Designing a minibinder against a lipoyl-binding domain

The target is a lipoyl-binding domain-containing protein from Bacteroidales, or possibly one domain of it.

Target sequence: MIHPKLDDKNVTAFIPGTIIDVKVKPGQEVKQGDVMVILDAMKMYNRLIAPSSGKVKEVNVKPGDRVSKGFLIVSIE

The starting binder has 68 residues: GEFVVYYYSEDGTLLAAYIDEDGNEYLQYGNQEMQITPDASPEIRELLERLKQSDNPEEEFRRFLEAQ

A model of the two together, with the target as the first chain:
Amino acid sequence: MIHPKLDDKNVTAFIPGTIIDVKVKPGQEVKQGDVMVILDAMKMYNRLIAPSSGKVKEVNVKPGDRVSKGFLIVSIE
Amino acid sequence: GEFVVYYYSEDGTLLAAYIDEDGNEYLQYGNQEMQITPDASPEIRELLERLKQSDNPEEEFRRFLEAQ
């Protein structure tokens, strides 16, 4: 059975790396596709994009933080 | 934009390679998007070519990540 959707409220790290920039704050409205966080992984800047439109609930990182795969970076409500 | 690779894994994770209207290349895995710039490493360029031609691009990408 194919699951049609990934979790579109919890934005986790898919590739481990270091947080370079955080572009959103709790309470901020975002649209699907908005860049929320910049993460340095694989010697490249990775853009963490909003999976859905909504209001940012939590931001669990700051620049300089190292995150592992699966770490909850941002949640959207 | 045009999709060159477009794959959903068993758990619903997107793996996509695509080109925007200005010709910029991207690789996306889940909600992480990387622009592949002209100065990208040879390993990244080789990965992108393998993904484009693979019957199983998720396995190719997973193997690449494990080697990092």

The site centres on a target strand running from Met44 to Ile49, with Phe14, Ile15, Met42 and Lys43 in nearby loops. The binder's fourth strand and the loop before it form backbone hydrogen bonds with target Arg47 and Ile49. All structures and binding outcomes here are computed, not measured. Every substitution is in the binder, and each mutant is compared with the parent sequence, the best design so far.

1. True or false: E2I/N56D, replacing a first-strand glutamate and a loop asparagine that make no lasting target contact, costs binding? True, the predicted loss is large. The mutant has no reliable placement on the target, and the contacts do not explain why.

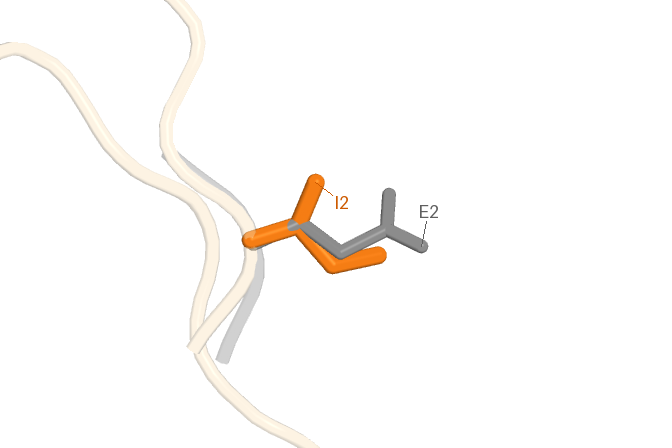
E2I, with no target residue near enough to draw; close-ups show old side chains in gray, new ones in orange and target residues in blue. Throughout, dashed lines are the polar contacts of just the one model drawn; the text counts only contacts that most of the models share.

2. In the binder's second strand, Gly12 grazes target Leu6 and Leu14 has no steady partner. In its fourth, Glu33 forms a salt bridge with target Arg47, and Met34 rests against target Met42 and Asn46. Would G12L/L14I/E33S/M34Y be preferred? No, the parent sequence is predicted to bind far better. No convincing complex emerges. Losing the salt bridge and the flexible methionine may matter, but the four substitutions cannot be separated.

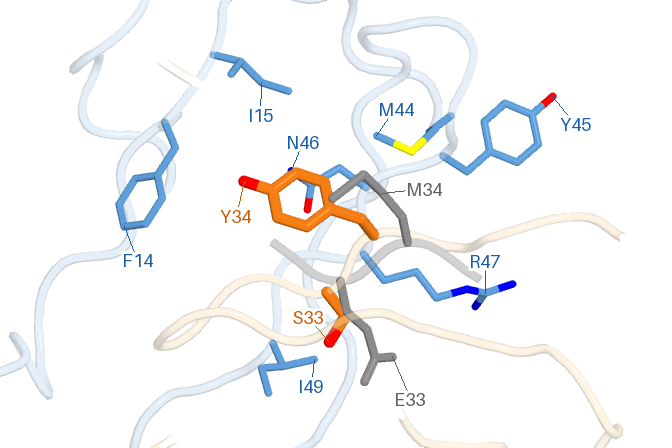
M34Y and E33S, with target residues including Met44, Asn46 and Arg47.

3. Binder Gln32 lies against target Phe14, Ile15 and Leu48, hydrogen bonding to the backbone of the first two and to target Asn46. Binder Tyr26 and Gln35 only brush target Arg47 and Met44, respectively, and Gln53, in the first helix, stays clear. Does Y26W/Q32V/Q35R/Q53N improve binding? Yes, predicted binding goes up, and all four are carried forward. Trp26, on the binder's third strand, lies against target Arg47, while Val32 gives up the hydrogen bonds and nestles among target Phe14, Asn46 and Leu48. The other two positions change little. Binder Asn31 and Glu33 gain contact with target Ile49, though binder Thr13 leaves target Phe14. A broad ring plausibly suits arginine's flat charged group, and valine its largely nonpolar neighbours.

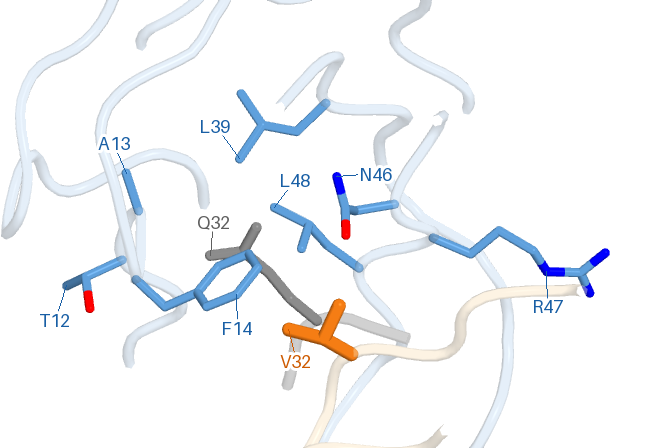
Q32V, with target residues including Phe14, Asn46 and Leu48.

4. Binder Phe64, in the second helix, and the terminal Gln68 both touch target Met42. True or false: F64S/Q68R costs binding? True, predicted binding falls sharply. The mutant cannot be placed with confidence. Serine probably leaves a gap where the ring covered the methionine, although the added arginine may contribute.

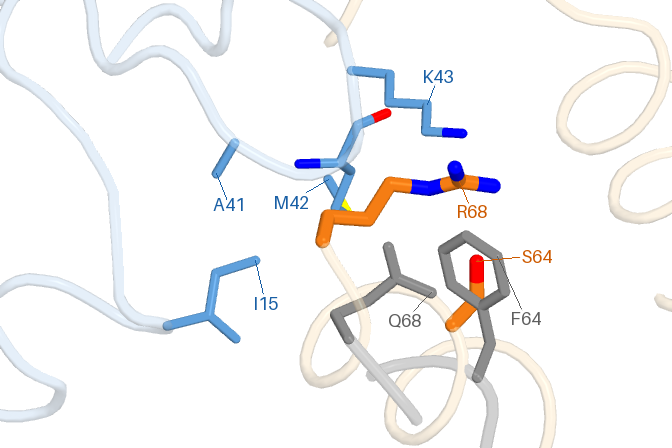
Q68R and F64S laid onto the parent's pose, with target Ile15, Ala41, Met42 and Lys43.

5. Binder Trp26 leans on target Arg47, while binder Asn53 has no regular partner. Would reverting both, with W26Y/N53Q, be preferred? No, the parent sequence is expected to bind far better. Neither restored residue holds a target contact, and binder Glu33 slips off target Ile49. Since only position 26 was at the interface, the smaller ring is the likelier cause.

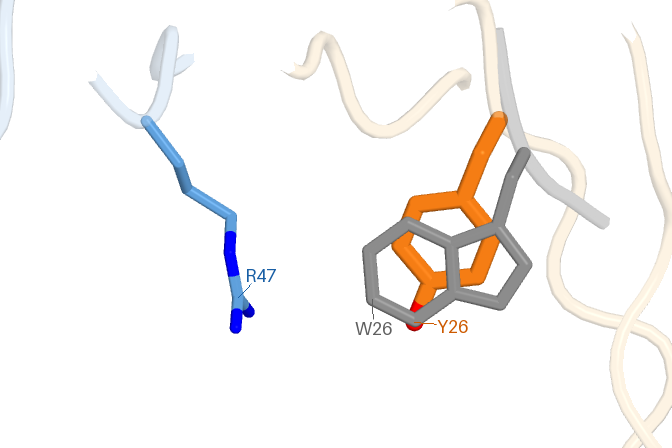
W26Y, with target Arg47.

6. Binder Trp26 meets target Arg47, Gln28 skims target Ile49, Leu65 covers target Phe14 and Ile15, and Gln68 touches target Met42. Does W26Y/Q28I/L65K/Q68W bind better? No, it is predicted to bind far worse. Its position on the target is uncertain. Removing the tryptophan again and putting a charge beside a nonpolar patch are both plausible causes.

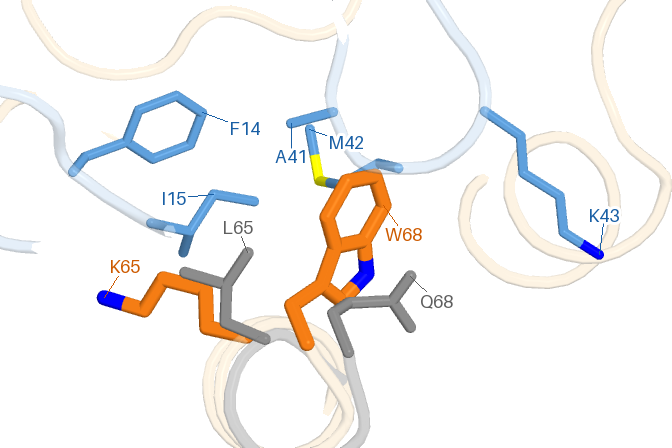
Q68W and L65K laid onto the parent's pose, with target residues including Phe14, Ile15 and Met42.

7. True or false: S9F/S41P, replacing first-strand and loop serines that lack steady target contacts, costs binding? False; the mutant gains predicted binding and becomes the parent sequence. Binder Phe9 remains off the interface, but Pro41 settles against target Lys43 and Met44. Proline may add nonpolar surface while stiffening its loop, though an indirect contribution from the phenylalanine remains possible.

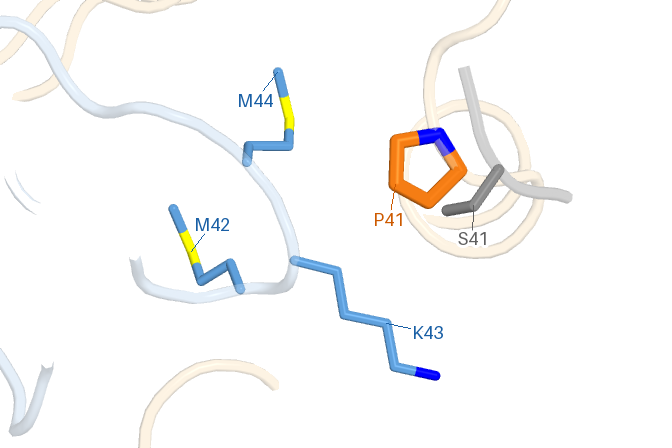
S41P, with target Met42, Lys43 and Met44.

8. Glu43, in the binder's first helix, forms a salt bridge with target Lys43, and binder Leu65 covers target Phe14 and Ile15. Would E43R/L65R be preferred? No, the parent sequence binds better in the prediction. Binder Arg43 merely grazes target Met42 and Lys43. Binder Arg65 keeps leucine's partners but comes close to target Lys69. The mutant seems to trade an attraction for a repulsion.

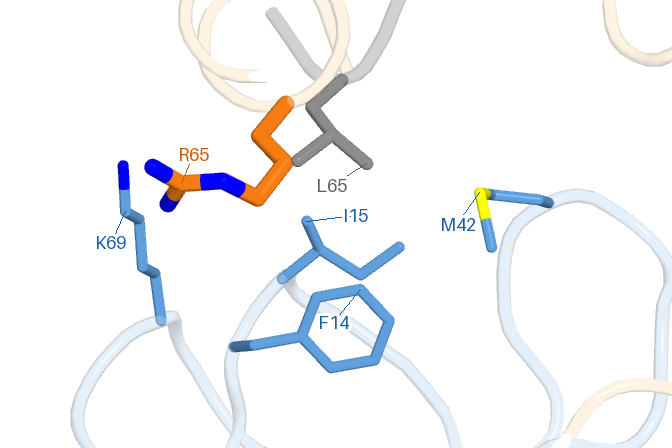
L65R, with target Phe14, Ile15, Met42 and Lys69.

9. Binder Asn31 hydrogen bonds to the backbone of target Ile49, Glu33 pairs with target Arg47, Ile36 touches target Met44, and Leu14 stays clear. Does L14F/N31L/E33Q/I36W improve binding? No, predicted binding is much worse. The bonds between backbones survive, but binder Leu31 loses the side-chain hydrogen bond while reaching target Pro51, and Gln33 exchanges the salt bridge for a hydrogen bond. Binder Trp36 loses touch, and Phe14 only brushes target Leu6. Weaker polar anchoring probably contributes.

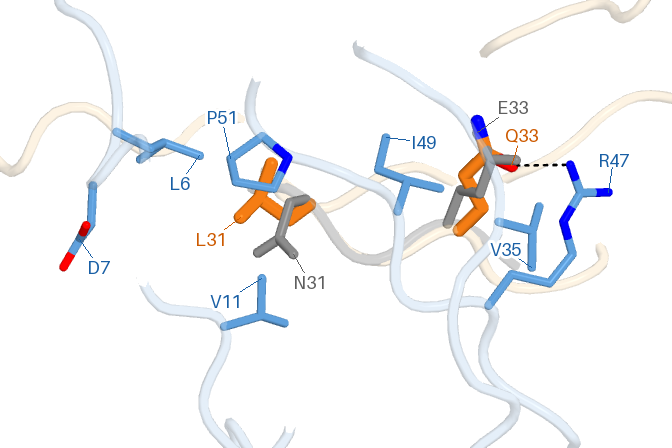
N31L and E33Q, with target residues including Arg47, Ile49 and Pro51.

10. Of binder Phe3, Tyr8, Asp11 and Ala17, only Tyr8 reaches the target, skimming its His3. Would F3Y/Y8F/D11Y/A17L be preferred? No; neither design is predicted to bind better, so the parent sequence stays. Binder Tyr11 lightly touches target His3, Pro4 and Leu6, and the other three make no lasting contact. Such glancing contacts seem to matter little.

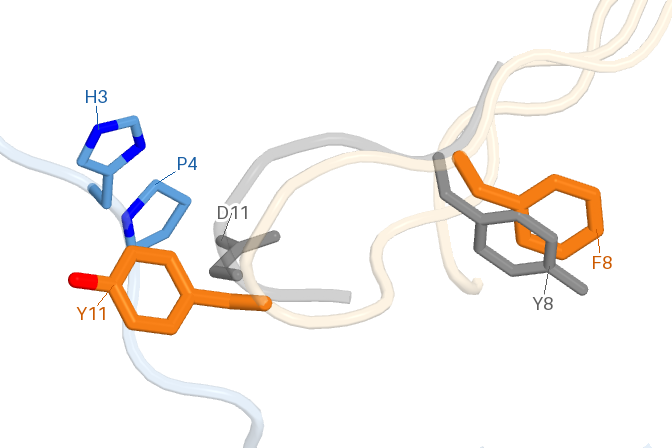
D11Y and Y8F, with the parent laid onto the mutant's pose beside target His3 and Pro4.

11. Binder Ile36 and Phe64 rest on target Met44 and Met42, respectively; Gln28 grazes target Ile49, and binder Tyr6 lies off the interface. True or false: Y6Q/Q28A/I36A/F64W costs binding? True, the computed loss is large. No dependable complex forms. Resizing the side chains beside both methionines may spoil the fit, or the strand substitutions may unsettle the fold.

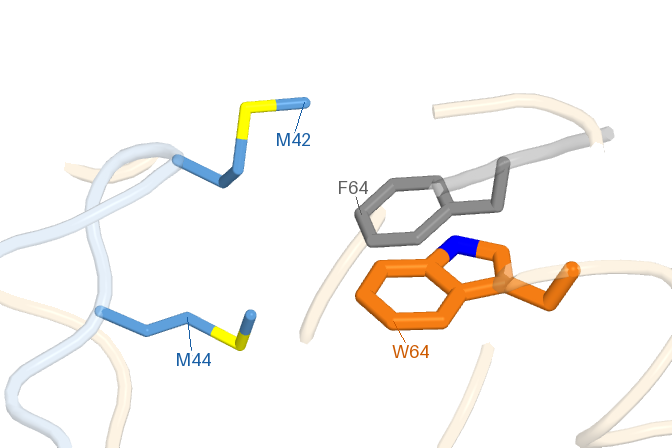
F64W, with target Met42 and Met44.

12. Binder Tyr8 skims target His3, and Val32 sits among target Phe14, Asn46 and Leu48. Does Y8F/V32I bind better? No, predicted binding drops steeply. Binder Phe8 has no steady partner, and Ile32 keeps target Phe14 and Leu48 but loses Asn46. Because Y8F is tolerated in mutant 10, suspicion falls on isoleucine, whose extra carbon may not fit.

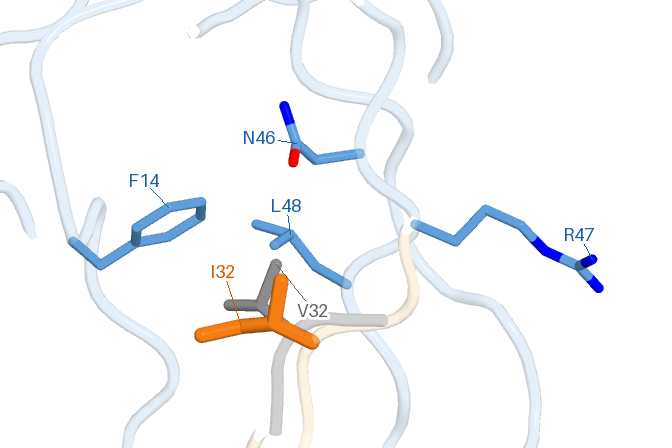
V32I, with target Phe14, Asn46, Arg47 and Leu48.

13. Ile44, in the binder's first helix, touches target Met44, while Ala17, in its second strand, lies off the interface. True or false: A17L/I44M costs binding? False; predicted binding improves, and both substitutions are kept. Binder Met44 still meets target Met44, and binder Leu17 stays clear. These contacts do not explain the gain, though a flexible methionine might adapt better or leucine might steady the fold.

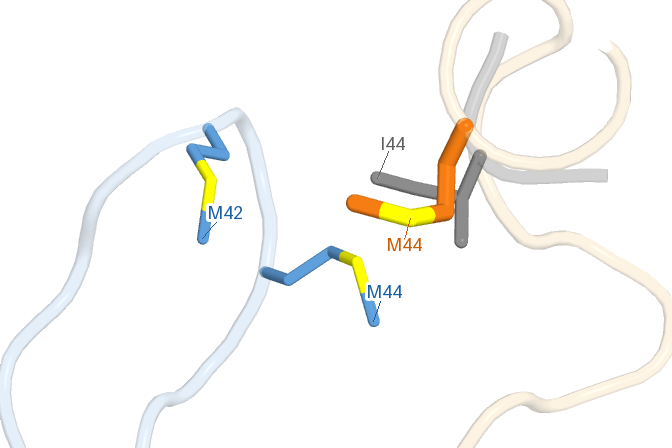
I44M, with target Met42 and Met44.

14. Binder Tyr8 now has no regular partner, and Val32 still meets target Phe14, Asn46 and Leu48. Would Y8F/V32Y be preferred? No, the parent sequence is predicted to bind far better. Binder Phe8 stays clear, while Tyr32 keeps valine's partners, reaches target Leu39 and hydrogen bonds to the backbone of target Phe14. Yet binder Glu33, Leu65 and Gln68 lose target Ile49, Ile15 and Met42, respectively. The bulky ring probably gains local contacts by displacing the wider interface.

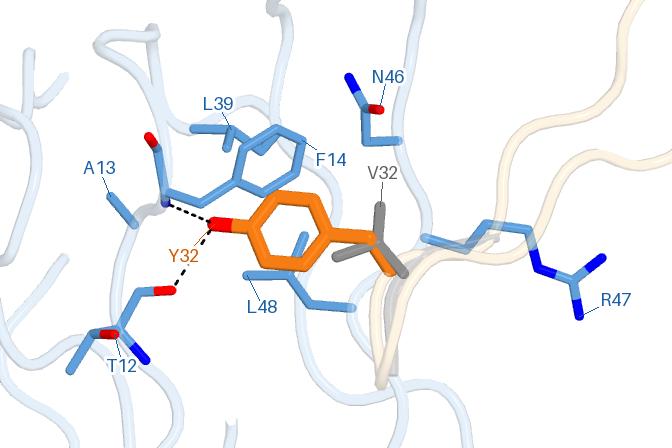
V32Y, with target residues including Phe14, Leu39, Asn46 and Leu48.

15. Neither Tyr7, in the binder's first strand, nor Glu49, in its first helix, steadily touches the target. Does Y7A/E49S improve binding? Yes, predicted binding goes up, making this the parent sequence. The new residues also lie off the interface, so the contacts offer no explanation.

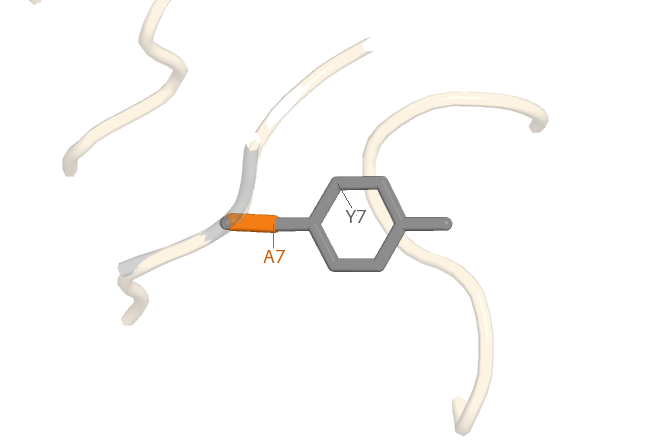
Y7A, with no target residue near enough to draw.

16. Binder Asp11 brushes target Pro4 and Leu6, Tyr29 rests on target Phe14, Glu33 pairs with target Arg47, and Leu65 covers target Phe14 and Ile15. True or false: D11S/Y29A/E33Q/L65V costs binding? True, much predicted binding is lost. Binder Ser11 only grazes target Met1 and Leu6, and Val65 target Phe14 and Lys69. Binder Ala29 loses contact, Gln33 lacks the salt bridge, and Met34 leaves target Met42. Uncovering the nonpolar patch and removing the charge pair probably both hurt.

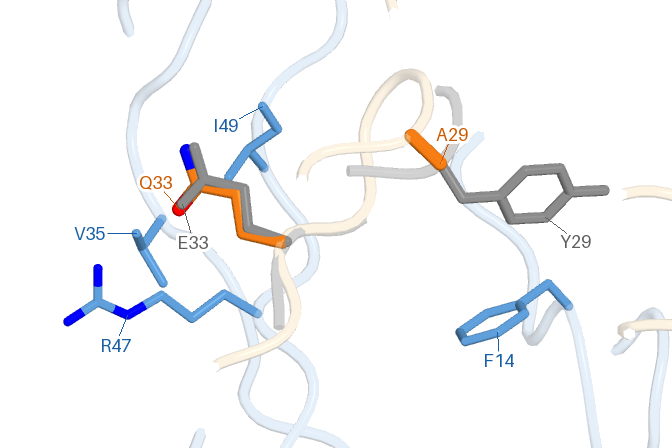
E33Q and Y29A, with target Phe14, Val35, Arg47 and Ile49.

17. Binder Trp26 lies against target Arg47, and Leu65 against target Phe14 and Ile15. Would W26Q/L65F be preferred? No, the parent sequence is expected to bind far better. Binder Phe65 retains leucine's partners, but Gln26 holds no contact. Binder Glu33 no longer nestles against target Arg47, and Met34 loses target Met42 and Asn46. Tryptophan may support this stretch of the interface, although the larger phenylalanine could also shift it.

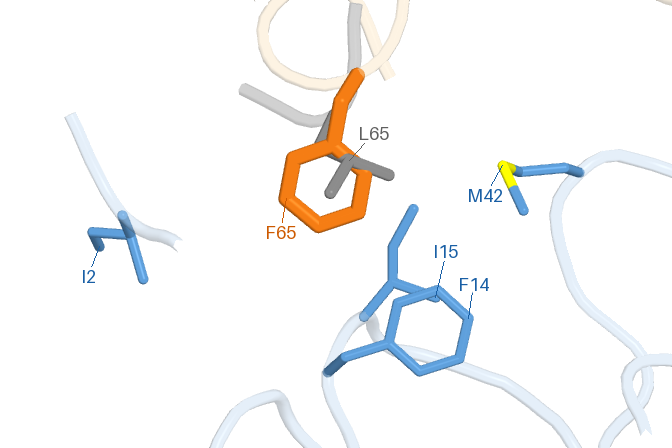
L65F, with target Ile2, Phe14, Ile15 and Met42.

The best design is mutant 15, carrying Y7A/S9F/A17L/Y26W/Q32V/Q35R/S41P/I44M/E49S/Q53N. It is predicted to bind far better than the start, with a confidently modelled interface.

Final sequence: GEFVVYAYFEDGTLLALYIDEDGNEWLQYGNVEMRITPDAPPEMRELLSRLKNSDNPEEEFRRFLEAQ

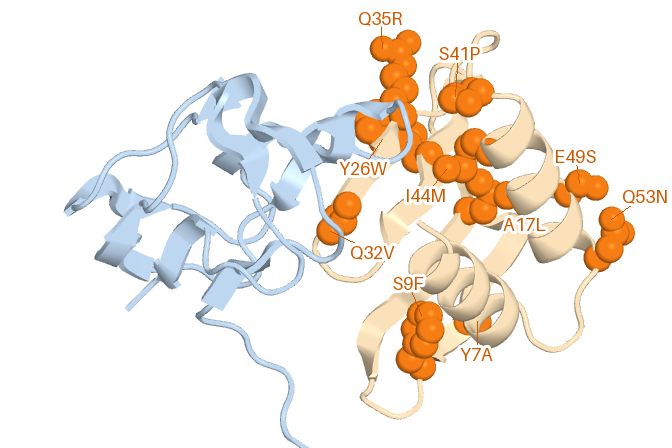
The final complex, with the target pale blue, the binder pale orange and side chains that differ from the start as orange spheres.

What does this target want from a binder? The predictions favor backbone pairing with target Arg47 and Ile49, supported by a hydrogen-bonding asparagine at binder position 31, a negative glutamate at 33 and a broad tryptophan at 26. A compact valine suits position 32. Nonpolar surfaces complete the interface: binder Tyr29 and Leu65 cover the target's Phe14 and Ile15 patch, while binder Met34, Pro41, Met44 and Phe64, helped by Gln68, surround target Met42 to Met44.

The predictions disfavor a smaller side chain at binder position 26, isoleucine or tyrosine at 32, a neutral residue at 33, small residues at 29 or 64, and positive charge at 43 or 65, near the target's lysines. Because every mutant combines substitutions, each preference remains an inference, best supported where it recurs, as at positions 26, 32 and 33.